Biochemist: The target is a histidine phosphatase family protein from Pseudomonadota: MKRLTLVRHAKSDWSLPGQADWDRPLNRRGQRDAPEMARRLRSRRLKPDAMLSSPAVRALTTATVMARELKLPAARLRQDERLYLASAEDMLAVIRELGGDARHLMLFGHNPGITDFANRLSAGEHIDNLPTCGVFTAAFDVDRWAEIDWGGGIEPEFDYPKNHT

The starting nanobody, numbered sequentially along its chain, is: QVQLVESGGGLVQPGGSLRLSCVDSRSSFEYDLMNWYRQAPGKERELVAALFSTGFTRYADSVKGRFTISRDNAKNTVYLQMRDLKPEDTAVYYCNLVNLLTGRRTPWGQGTQVTVSS

Co-folded model of the target and the binder:
């Protein structure tokens, strides 16, 4: 059994003039939301053991903050350039290649690809939009990450910062 | 507080090499993304290379295969080794870091001038 958690990076803001898209930082809301969503995962007793992130500063900051909250060693957080503004197909390929021995993998990325990816992985209800710092989790009845495929996600769960329960 | 001081620039002929240095007074890199940027006259500052604490590196397409970012922890120094330099590489080079827990970037320093003259 493999578990996959998809995270859309936390909210970012306009950077200084001349700053590239890669370098856009989290805004104050994003800085508040990232640790909060990690604490919600922790309270559910979820124990991610690996992270893959887009190298964009906003995604990498989200992943780094969440790794600290979840007590994941920095060495278990890896980056891959294919995750920058990636399509669903790109994300699947990266996970199949780099998922390795993880039992619960987190992937940090961008819309619209990450919403599309969540929907295509799950046989569950359609998600109109994964908001910033939104969290989608599904299980896969496979032994290796190379075996995950479209529609294979079971028991999907979806949470996000404004989900007041 | 982080204080970053760039050095190692100079005048060089096309095809030549330079090694830029960035001295970092901090004792820990665990959550830092270390960057080299450059700014040519009349152009916007652009990312040249990035180094994450786990060893991940990223390069601008224009410098891939010619530039190498590295770190010497004993000297608290980040290097940019530049080889096969071209006139288009002429710029002021800056080092800068982002703390990935806070999202805070160090202030821009004076930089170091690299001039590739034919």
């Amino acid at each position: 059994m493999k578990r996959l958690t998809l995270v859309r990076h936390a909210k970012s803001d306009w950077s200084l003039p001349g700053q590239a898209d890669w370098d856009r930082p989290l805004n104050r809301r994003g800085q508040r939301d990232a640790p909060e969503m990690a604490r919600r995962l922790r309270s559910r007793r979820l124990k991610p053991d690996a992270m893959l992130s887009s190298p964009a500063v906003r995604a990498l900051t989200t992943a780094t903050v969440m790794a600290r909250e979840l007590k994941l060693p920095a060495a278990r957080l890896r980056q891959d350039e294919r995750l920058y503004l990636a399509s669903a197909e790109d994300m699947l390929a990266v996970i199949r290649e780099l998922g390795g021995d993880a039992r619960h993998l987190m992937l940090f990325g961008h819309n619209p690809g990450i919403t599309d990816f969540a929907n295509r992985l799950s046989a569950g209800e359609h998600i109109d939009n994964l908001p910033t710092c939104g969290v989608f989790t599904a299980a896969f009845d496979v032994d290796r990450w190379a075996e995950i495929d479209w529609g294979g996600g079971i028991e999907p769960e979806f949470d996000y910062p404004k989900n007041h329960t | 507080q982080v204080q970053l001081v760039e050095s190692g620039g100079g005048l060089v002929q096309p095809g030549g090499s330079l090694r830029l240095s960035c001295v970092d007074s901090r004792s820990s890199f665990e959550y830092d993304l270390m960057n080299w940027y450059r700014q040519a006259p009349g152009k916007e500052r652009e990312l040249v290379a990035a180094l994450f604490s786990t060893g991940f590196t990223r390069y601008a397409d224009s410098v891939k295969g010619r530039f190498t970012i590295s770190r010497d922890n004993a000297k608290n120094t980040v290097y940019l080794q530049m080889r096969d330099l071209k006139p288009e590489d002429t710029a002021v080079y800056y080092c800068n870091l982002v703390n990935l827990l806070t999202g805070r970037r160090t202030p821009w320093g004076q930089g170091t001038q690299v001039t590739v003259s034919s």

Structural biologist: Every structure and outcome here is computed, and none has been confirmed by experiment.

Biochemist: How does Y31A+L101V rank against the starting design, our first reference?

Structural biologist: Far below it in predicted binding, so the reference stays. Originally, the binder's Tyr31 in CDR1 rests on the target's Thr64, and Leu101 in CDR3 covers Thr64, Val65 and Arg68. Both replacements are smaller and may underfill that helical surface, but the candidate has no reliable pose to inspect.

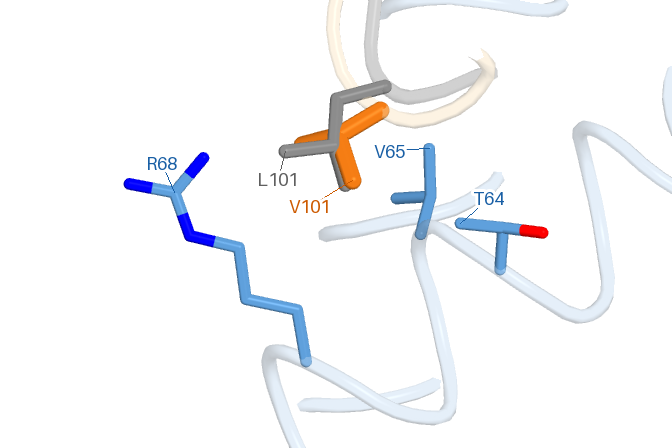
L101V overlaid on the reference pose near Thr64, Val65 and Arg68, with the old side chain gray, the new one orange and target residues blue. Here and below, any dashes link polar atoms that lie close in one sampled model; some don't hold up in repeat predictions, and the text doesn't count them.

Biochemist: What does F52H+F56L do to binding?

Structural biologist: It is predicted to reduce it sharply. In the reference's CDR2, Phe52 touches the target's Leu77, and Phe56 lies against Pro55 and Gln79. Histidine is more polar and leucine lacks a flat ring, but with no convincing pose, neither can be singled out.

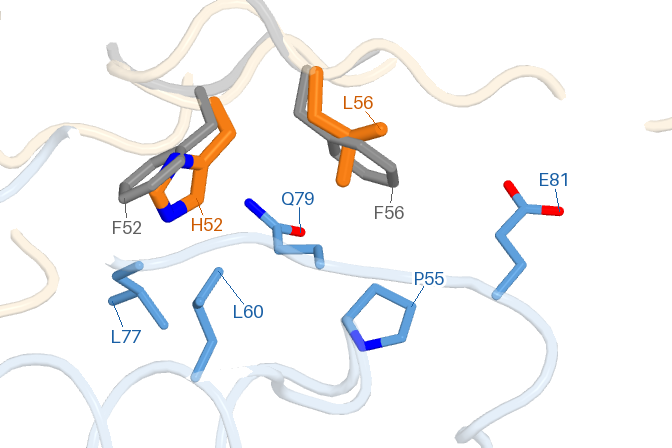
F52H+F56L overlaid on the reference pose near target Pro55, Leu77 and Gln79.

Biochemist: What is the expected outcome of R58Y+L100K?

Structural biologist: Binding is likely much impaired, and the placement is uncertain. The reference packs Arg58 of CDR2 against the target's Trp22, and Leu100 of CDR3 against Leu60, Thr61 and Thr64. Burying a lysine's charge there could be costly.

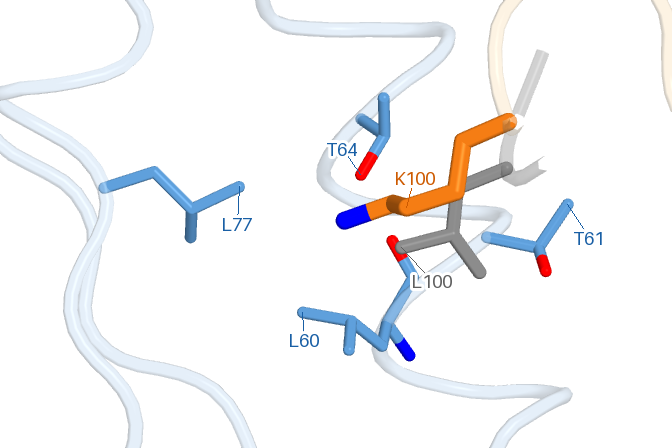
L100K overlaid on the reference pose near target Leu60, Thr61 and Thr64.

Biochemist: How does affinity change with S53Y+G103Q?

Structural biologist: A predicted increase makes this the new reference. The binder's Ser53 had no stable contact, whereas Tyr53 hydrogen-bonds to the target's Thr64 and packs against it and Ala74. Gly103 only grazed the target's Pro25, while Gln103 meets Gln31 and hydrogen-bonds to the Leu26 backbone. The longer reach of either may help, even though the binder's Arg105 loses its salt bridge to Asp23.

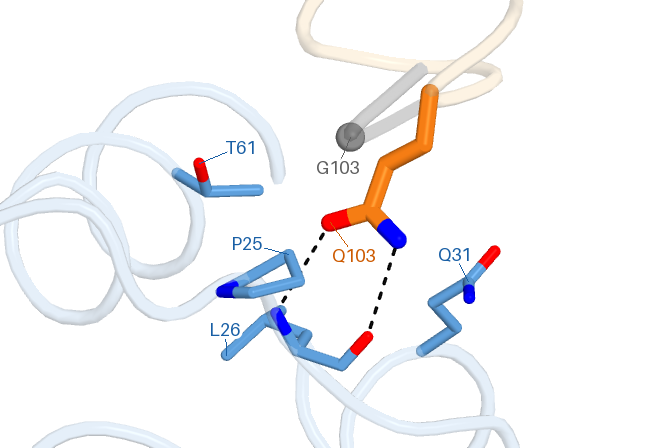
G103Q beside target Pro25, Leu26 and Gln31.

Biochemist: Does Y53R+R58S weaken or strengthen binding?

Structural biologist: It weakens it greatly in the prediction. The binder's Arg53 keeps none of tyrosine's hold on the target's Thr64 and Ala74. Ser58 still touches the target's Trp22 but cannot form the salt bridge that Arg58 makes with Glu81 in this reference. Either loss could matter.

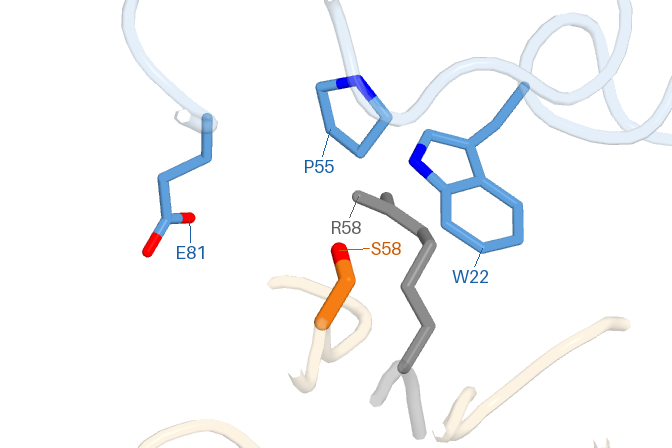
R58S beside target Trp22, Pro55 and Glu81.

Biochemist: Where does Y31N+L100F rank?

Structural biologist: Far below the reference computationally, without a dependable pose. The binder's Tyr31 and Leu100 both pack on the target's Thr64, with Leu100 also on Leu60. Asparagine offers less packing surface, while phenylalanine may be too bulky.

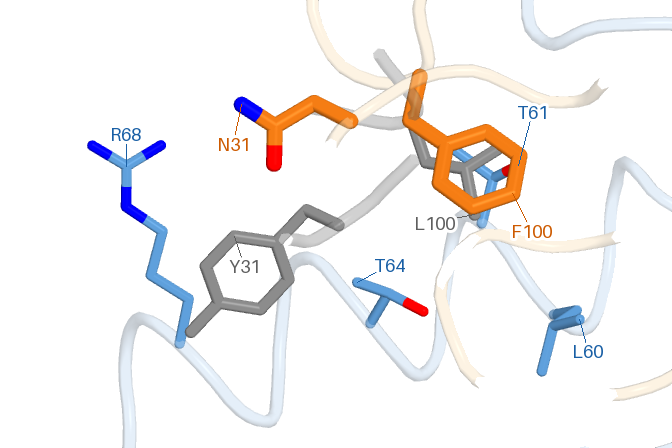
Y31N+L100F near target Leu60, Thr61, Thr64 and Arg68.

Biochemist: What are the consequences of T54Y+R58F?

Structural biologist: Much reduced binding is predicted. The binder's Thr54 touched the target's Leu77 and hydrogen-bonded to Gln79; Tyr54 leans on Ala74 instead. Phe58 packs against Trp22 and Glu81 but has no charge to pair with the glutamate. The binder's Tyr53 also leaves Thr64, so the added rings may unsettle CDR2.

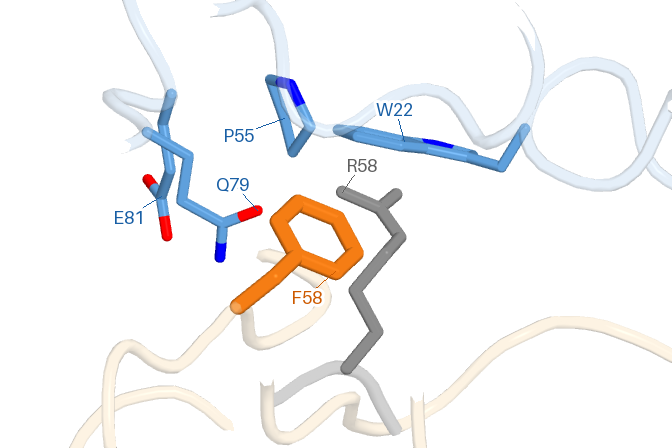
R58F beside target Trp22 and Glu81.

Biochemist: What should we expect from Y31F+L100P?

Structural biologist: Probably far poorer binding, with no trustworthy pose. Phenylalanine removes the hydroxyl from the binder's Tyr31, which sits by the target's Thr64. Proline constrains the backbone and could bend CDR3 away from Leu60 and Thr64, though its share of the loss is unknown.

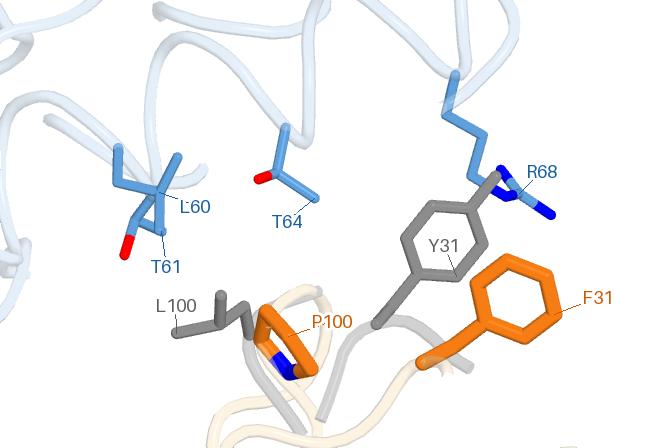
Y31F+L100P overlaid on the reference pose near target Leu60 and Thr64.

Biochemist: What happens to affinity with F56L+R58T?

Structural biologist: The prediction is a decrease. The binder shifts, and Leu56 meets the target's Leu77 where Phe56 covered Pro55, Gln79 and Glu81. Thr58 touches Trp22 and Leu60 and hydrogen-bonds to the Pro55 backbone, but the Glu81 salt bridge is gone. The new contacts apparently fail to compensate.

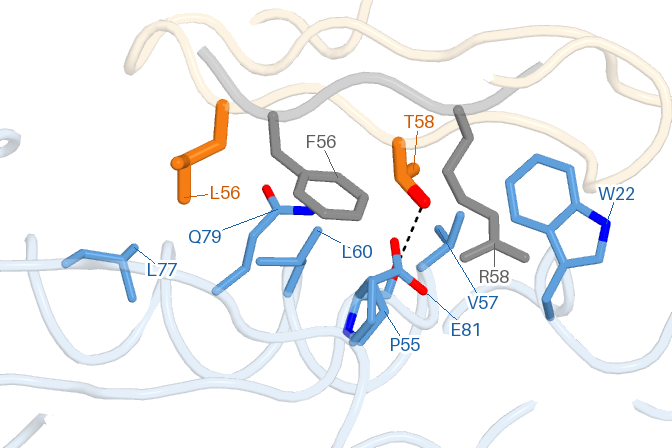
F56L+R58T near target Trp22, Pro55, Leu60, Leu77 and Glu81.

Biochemist: Is binding stronger or weaker with F52S+Y53E?

Structural biologist: Weaker, as modelled. The binder's Phe52, now packed on the target's Leu60, becomes a serine that only brushes Gln79. Glu53 hardly reaches Ala74 and loses tyrosine's packing and hydrogen bond at Thr64. Removing neighboring rings plausibly leaves this surface poorly covered.

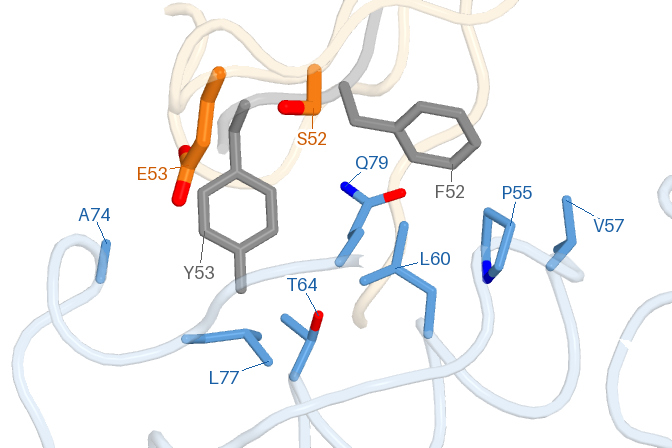
F52S+Y53E near target Leu60, Thr64, Ala74 and Gln79.

Biochemist: How does T54V+L100I compare with the reference?

Structural biologist: Its predicted binding falls far below, and no pose is convincing. Valine lacks the hydroxyl with which the binder's Thr54 can bond to the target's Gln79. Isoleucine branches closer to the backbone than leucine, which may spoil the fit at Leu60 and Thr64. Similar size is no guarantee of a similar result.

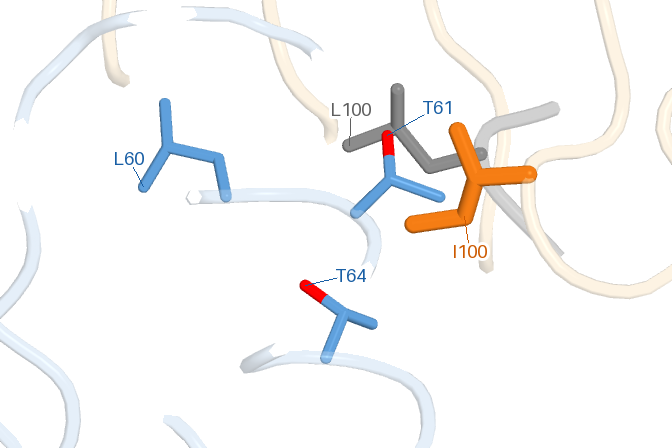
L100I beside target Leu60, Thr61 and Thr64.

Biochemist: How would you summarise Y31M+L101F?

Structural biologist: Greatly reduced binding is expected, again with an unresolved pose. The binder loses Tyr31's ring against the target's Thr64 and gains a rigid ring where Leu101 fitted Thr64, Val65 and Arg68. Both replacements are hydrophobic, so shape may be the difficulty.

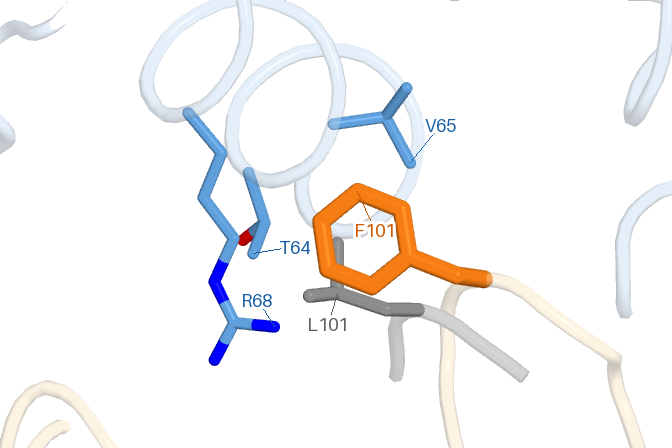
L101F beside target Thr64, Val65 and Arg68.

Biochemist: What is the outlook for Y31G+F56A?

Structural biologist: Binding is likely impaired. The binder's Gly31 has no side chain to lay on the target's Thr64, and Ala56 keeps Gln79 but loses Pro55 and Glu81. A new salt bridge from the binder's Asp32 to Arg68 seems insufficient to replace that packing.

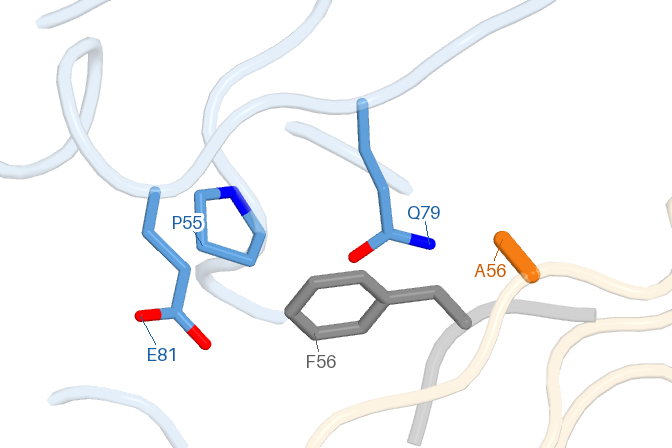
F56A beside target Pro55, Gln79 and Glu81.

Biochemist: What affinity change comes with F52S+T54N?

Structural biologist: An increase is predicted, and this becomes the reference. The binder's Ser52 gives up packing on the target's Leu60 for a hydrogen bond to Gln79. Asn54 trades threonine's Gln79 bond for bonds to the backbone of Ala74 and Leu77, which suit its longer amide side chain. F52S also appeared in a poorer candidate with Y53E, so the accompanying mutation seems to matter.

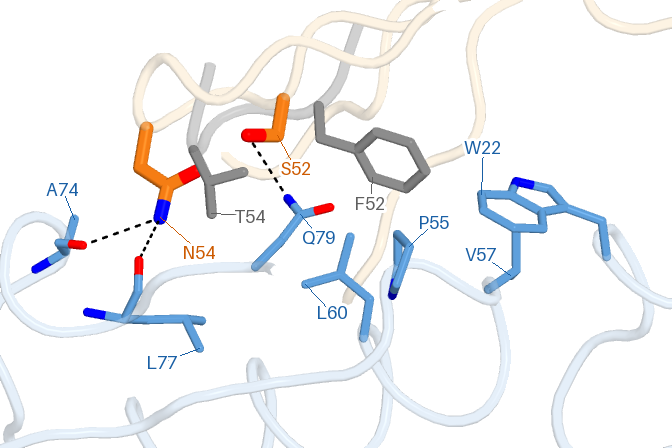
F52S+T54N near target Leu60, Ala74, Leu77 and Gln79.

Biochemist: Does V98F+Q103G strengthen or weaken binding?

Structural biologist: It strengthens predicted binding, so both mutations carry forward. In CDR3, Val98 had no lasting contact, but Phe98 reaches the target's Pro25 and Val57, nonpolar partners for a ring. Returning to Gly103 sacrifices packing on Pro25 and Thr61 and the bond to Leu26's backbone, leaving a faint touch on Gln31. The ring is the likelier source of the gain, though it is not tested alone.

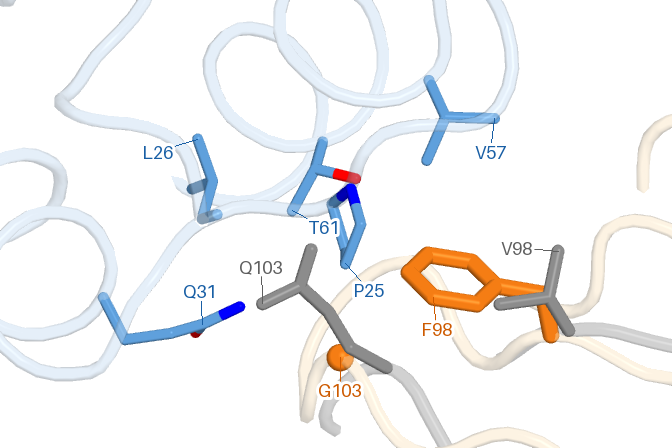
V98F+Q103G near target Pro25, Leu26, Gln31, Val57 and Thr61.

Biochemist: Where would you place N54L+L101M?

Structural biologist: Below the reference in predicted binding. The binder's Leu54 packs on the target's Leu77 and Gln79, but its side chain cannot make asparagine's hydrogen bonds. Met101 keeps leucine's partners, Thr64, Val65 and Arg68, although neighboring Leu100 slips off Thr64. The lost polar bonds are a plausible cause.

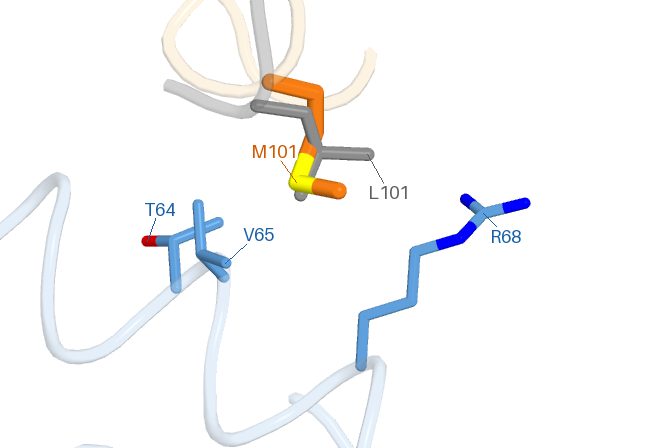
L101M beside target Thr64, Val65 and Arg68.

Biochemist: What effect does Y53R+G103Q have?

Structural biologist: Modelled binding drops steeply. Unlike glycine, the binder's Gln103 hydrogen-bonds to the target's Thr61 and Leu26 backbone. But Arg53 loses tyrosine's packing on Thr64, and adjacent Asn54 loses its bond to Ala74. Arginine finds no stable partner in either candidate carrying Y53R, making it the stronger suspect.

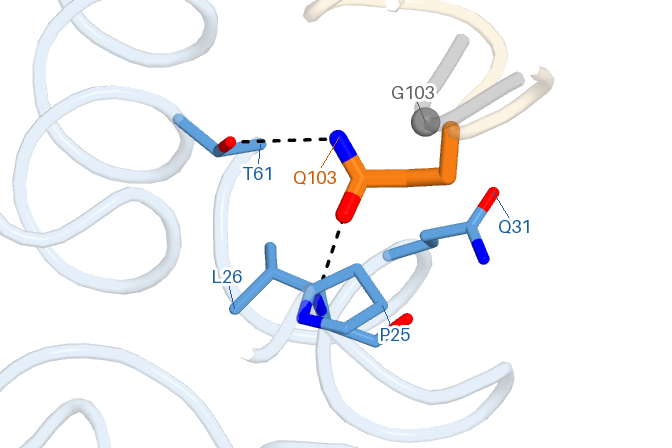
G103Q beside target Leu26, Gln31 and Thr61.

Biochemist: What outcome is expected for R58S+F98E?

Structural biologist: Binding is likely far worse. The binder's Ser58 retains the target's Trp22 but loses Pro55 and the Glu81 salt bridge. Glu98 gives up the ring's packing on Pro25 and Val57 and brings a negative charge near the target's Asp23, probably causing repulsion.

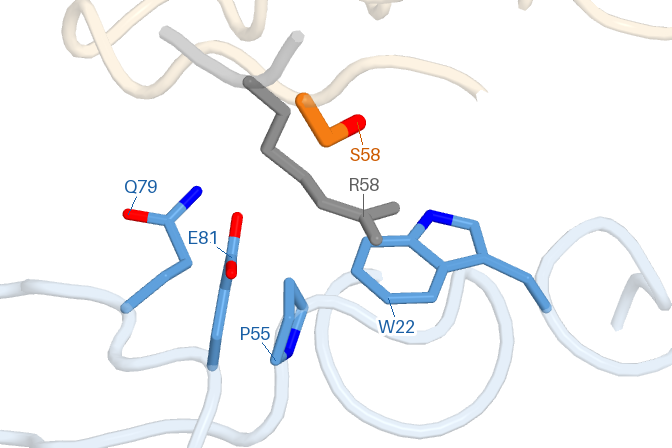
R58S beside target Trp22, Pro55 and Glu81.

Biochemist: Which design is best overall?

Structural biologist: The one carrying F52S+S53Y+T54N+V98F, with position 103 back at glycine. It has a confidently modelled interface and far better predicted binding than the start: QVQLVESGGGLVQPGGSLRLSCVDSRSSFEYDLMNWYRQAPGKERELVAALSYNGFTRYADSVKGRFTISRDNAKNTVYLQMRDLKPEDTAVYYCNLFNLLTGRRTPWGQGTQVTVSS

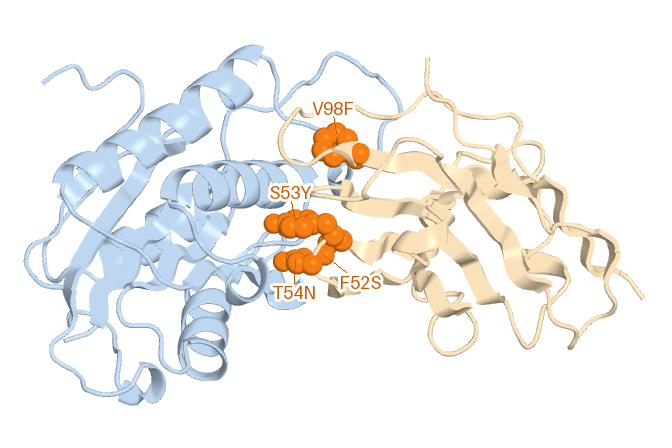
The final complex, with the target pale blue, the binder pale orange and side chains that differ from the start as orange spheres.

Biochemist: What does this target want from a binder?

Structural biologist: The predictions favor close packing along the target's helix from Leu60 to Arg68, supplied by the binder's Tyr31, Tyr53, Leu100 and Leu101. They also favor a ring at binder position 98 against Pro25 and Val57, and Phe56 against Gln79.

Around that packing, they favor well-placed polar groups: the binder's Asn54, accompanied by Ser52, bonding to the Ala74 and Leu77 backbone; Arg58 lying on Trp22 and pairing with Glu81; and framework Tyr37 and CDR3 Arg105 engaging Asp23.

They disfavor charge at binder positions 53 and 100, an acid at 98, hydrophobic replacements at 54, loss of Arg58, and reshaping Tyr31, Phe56 or the CDR3 leucines. Because the mutations all come in pairs, these preferences for individual positions remain inferences.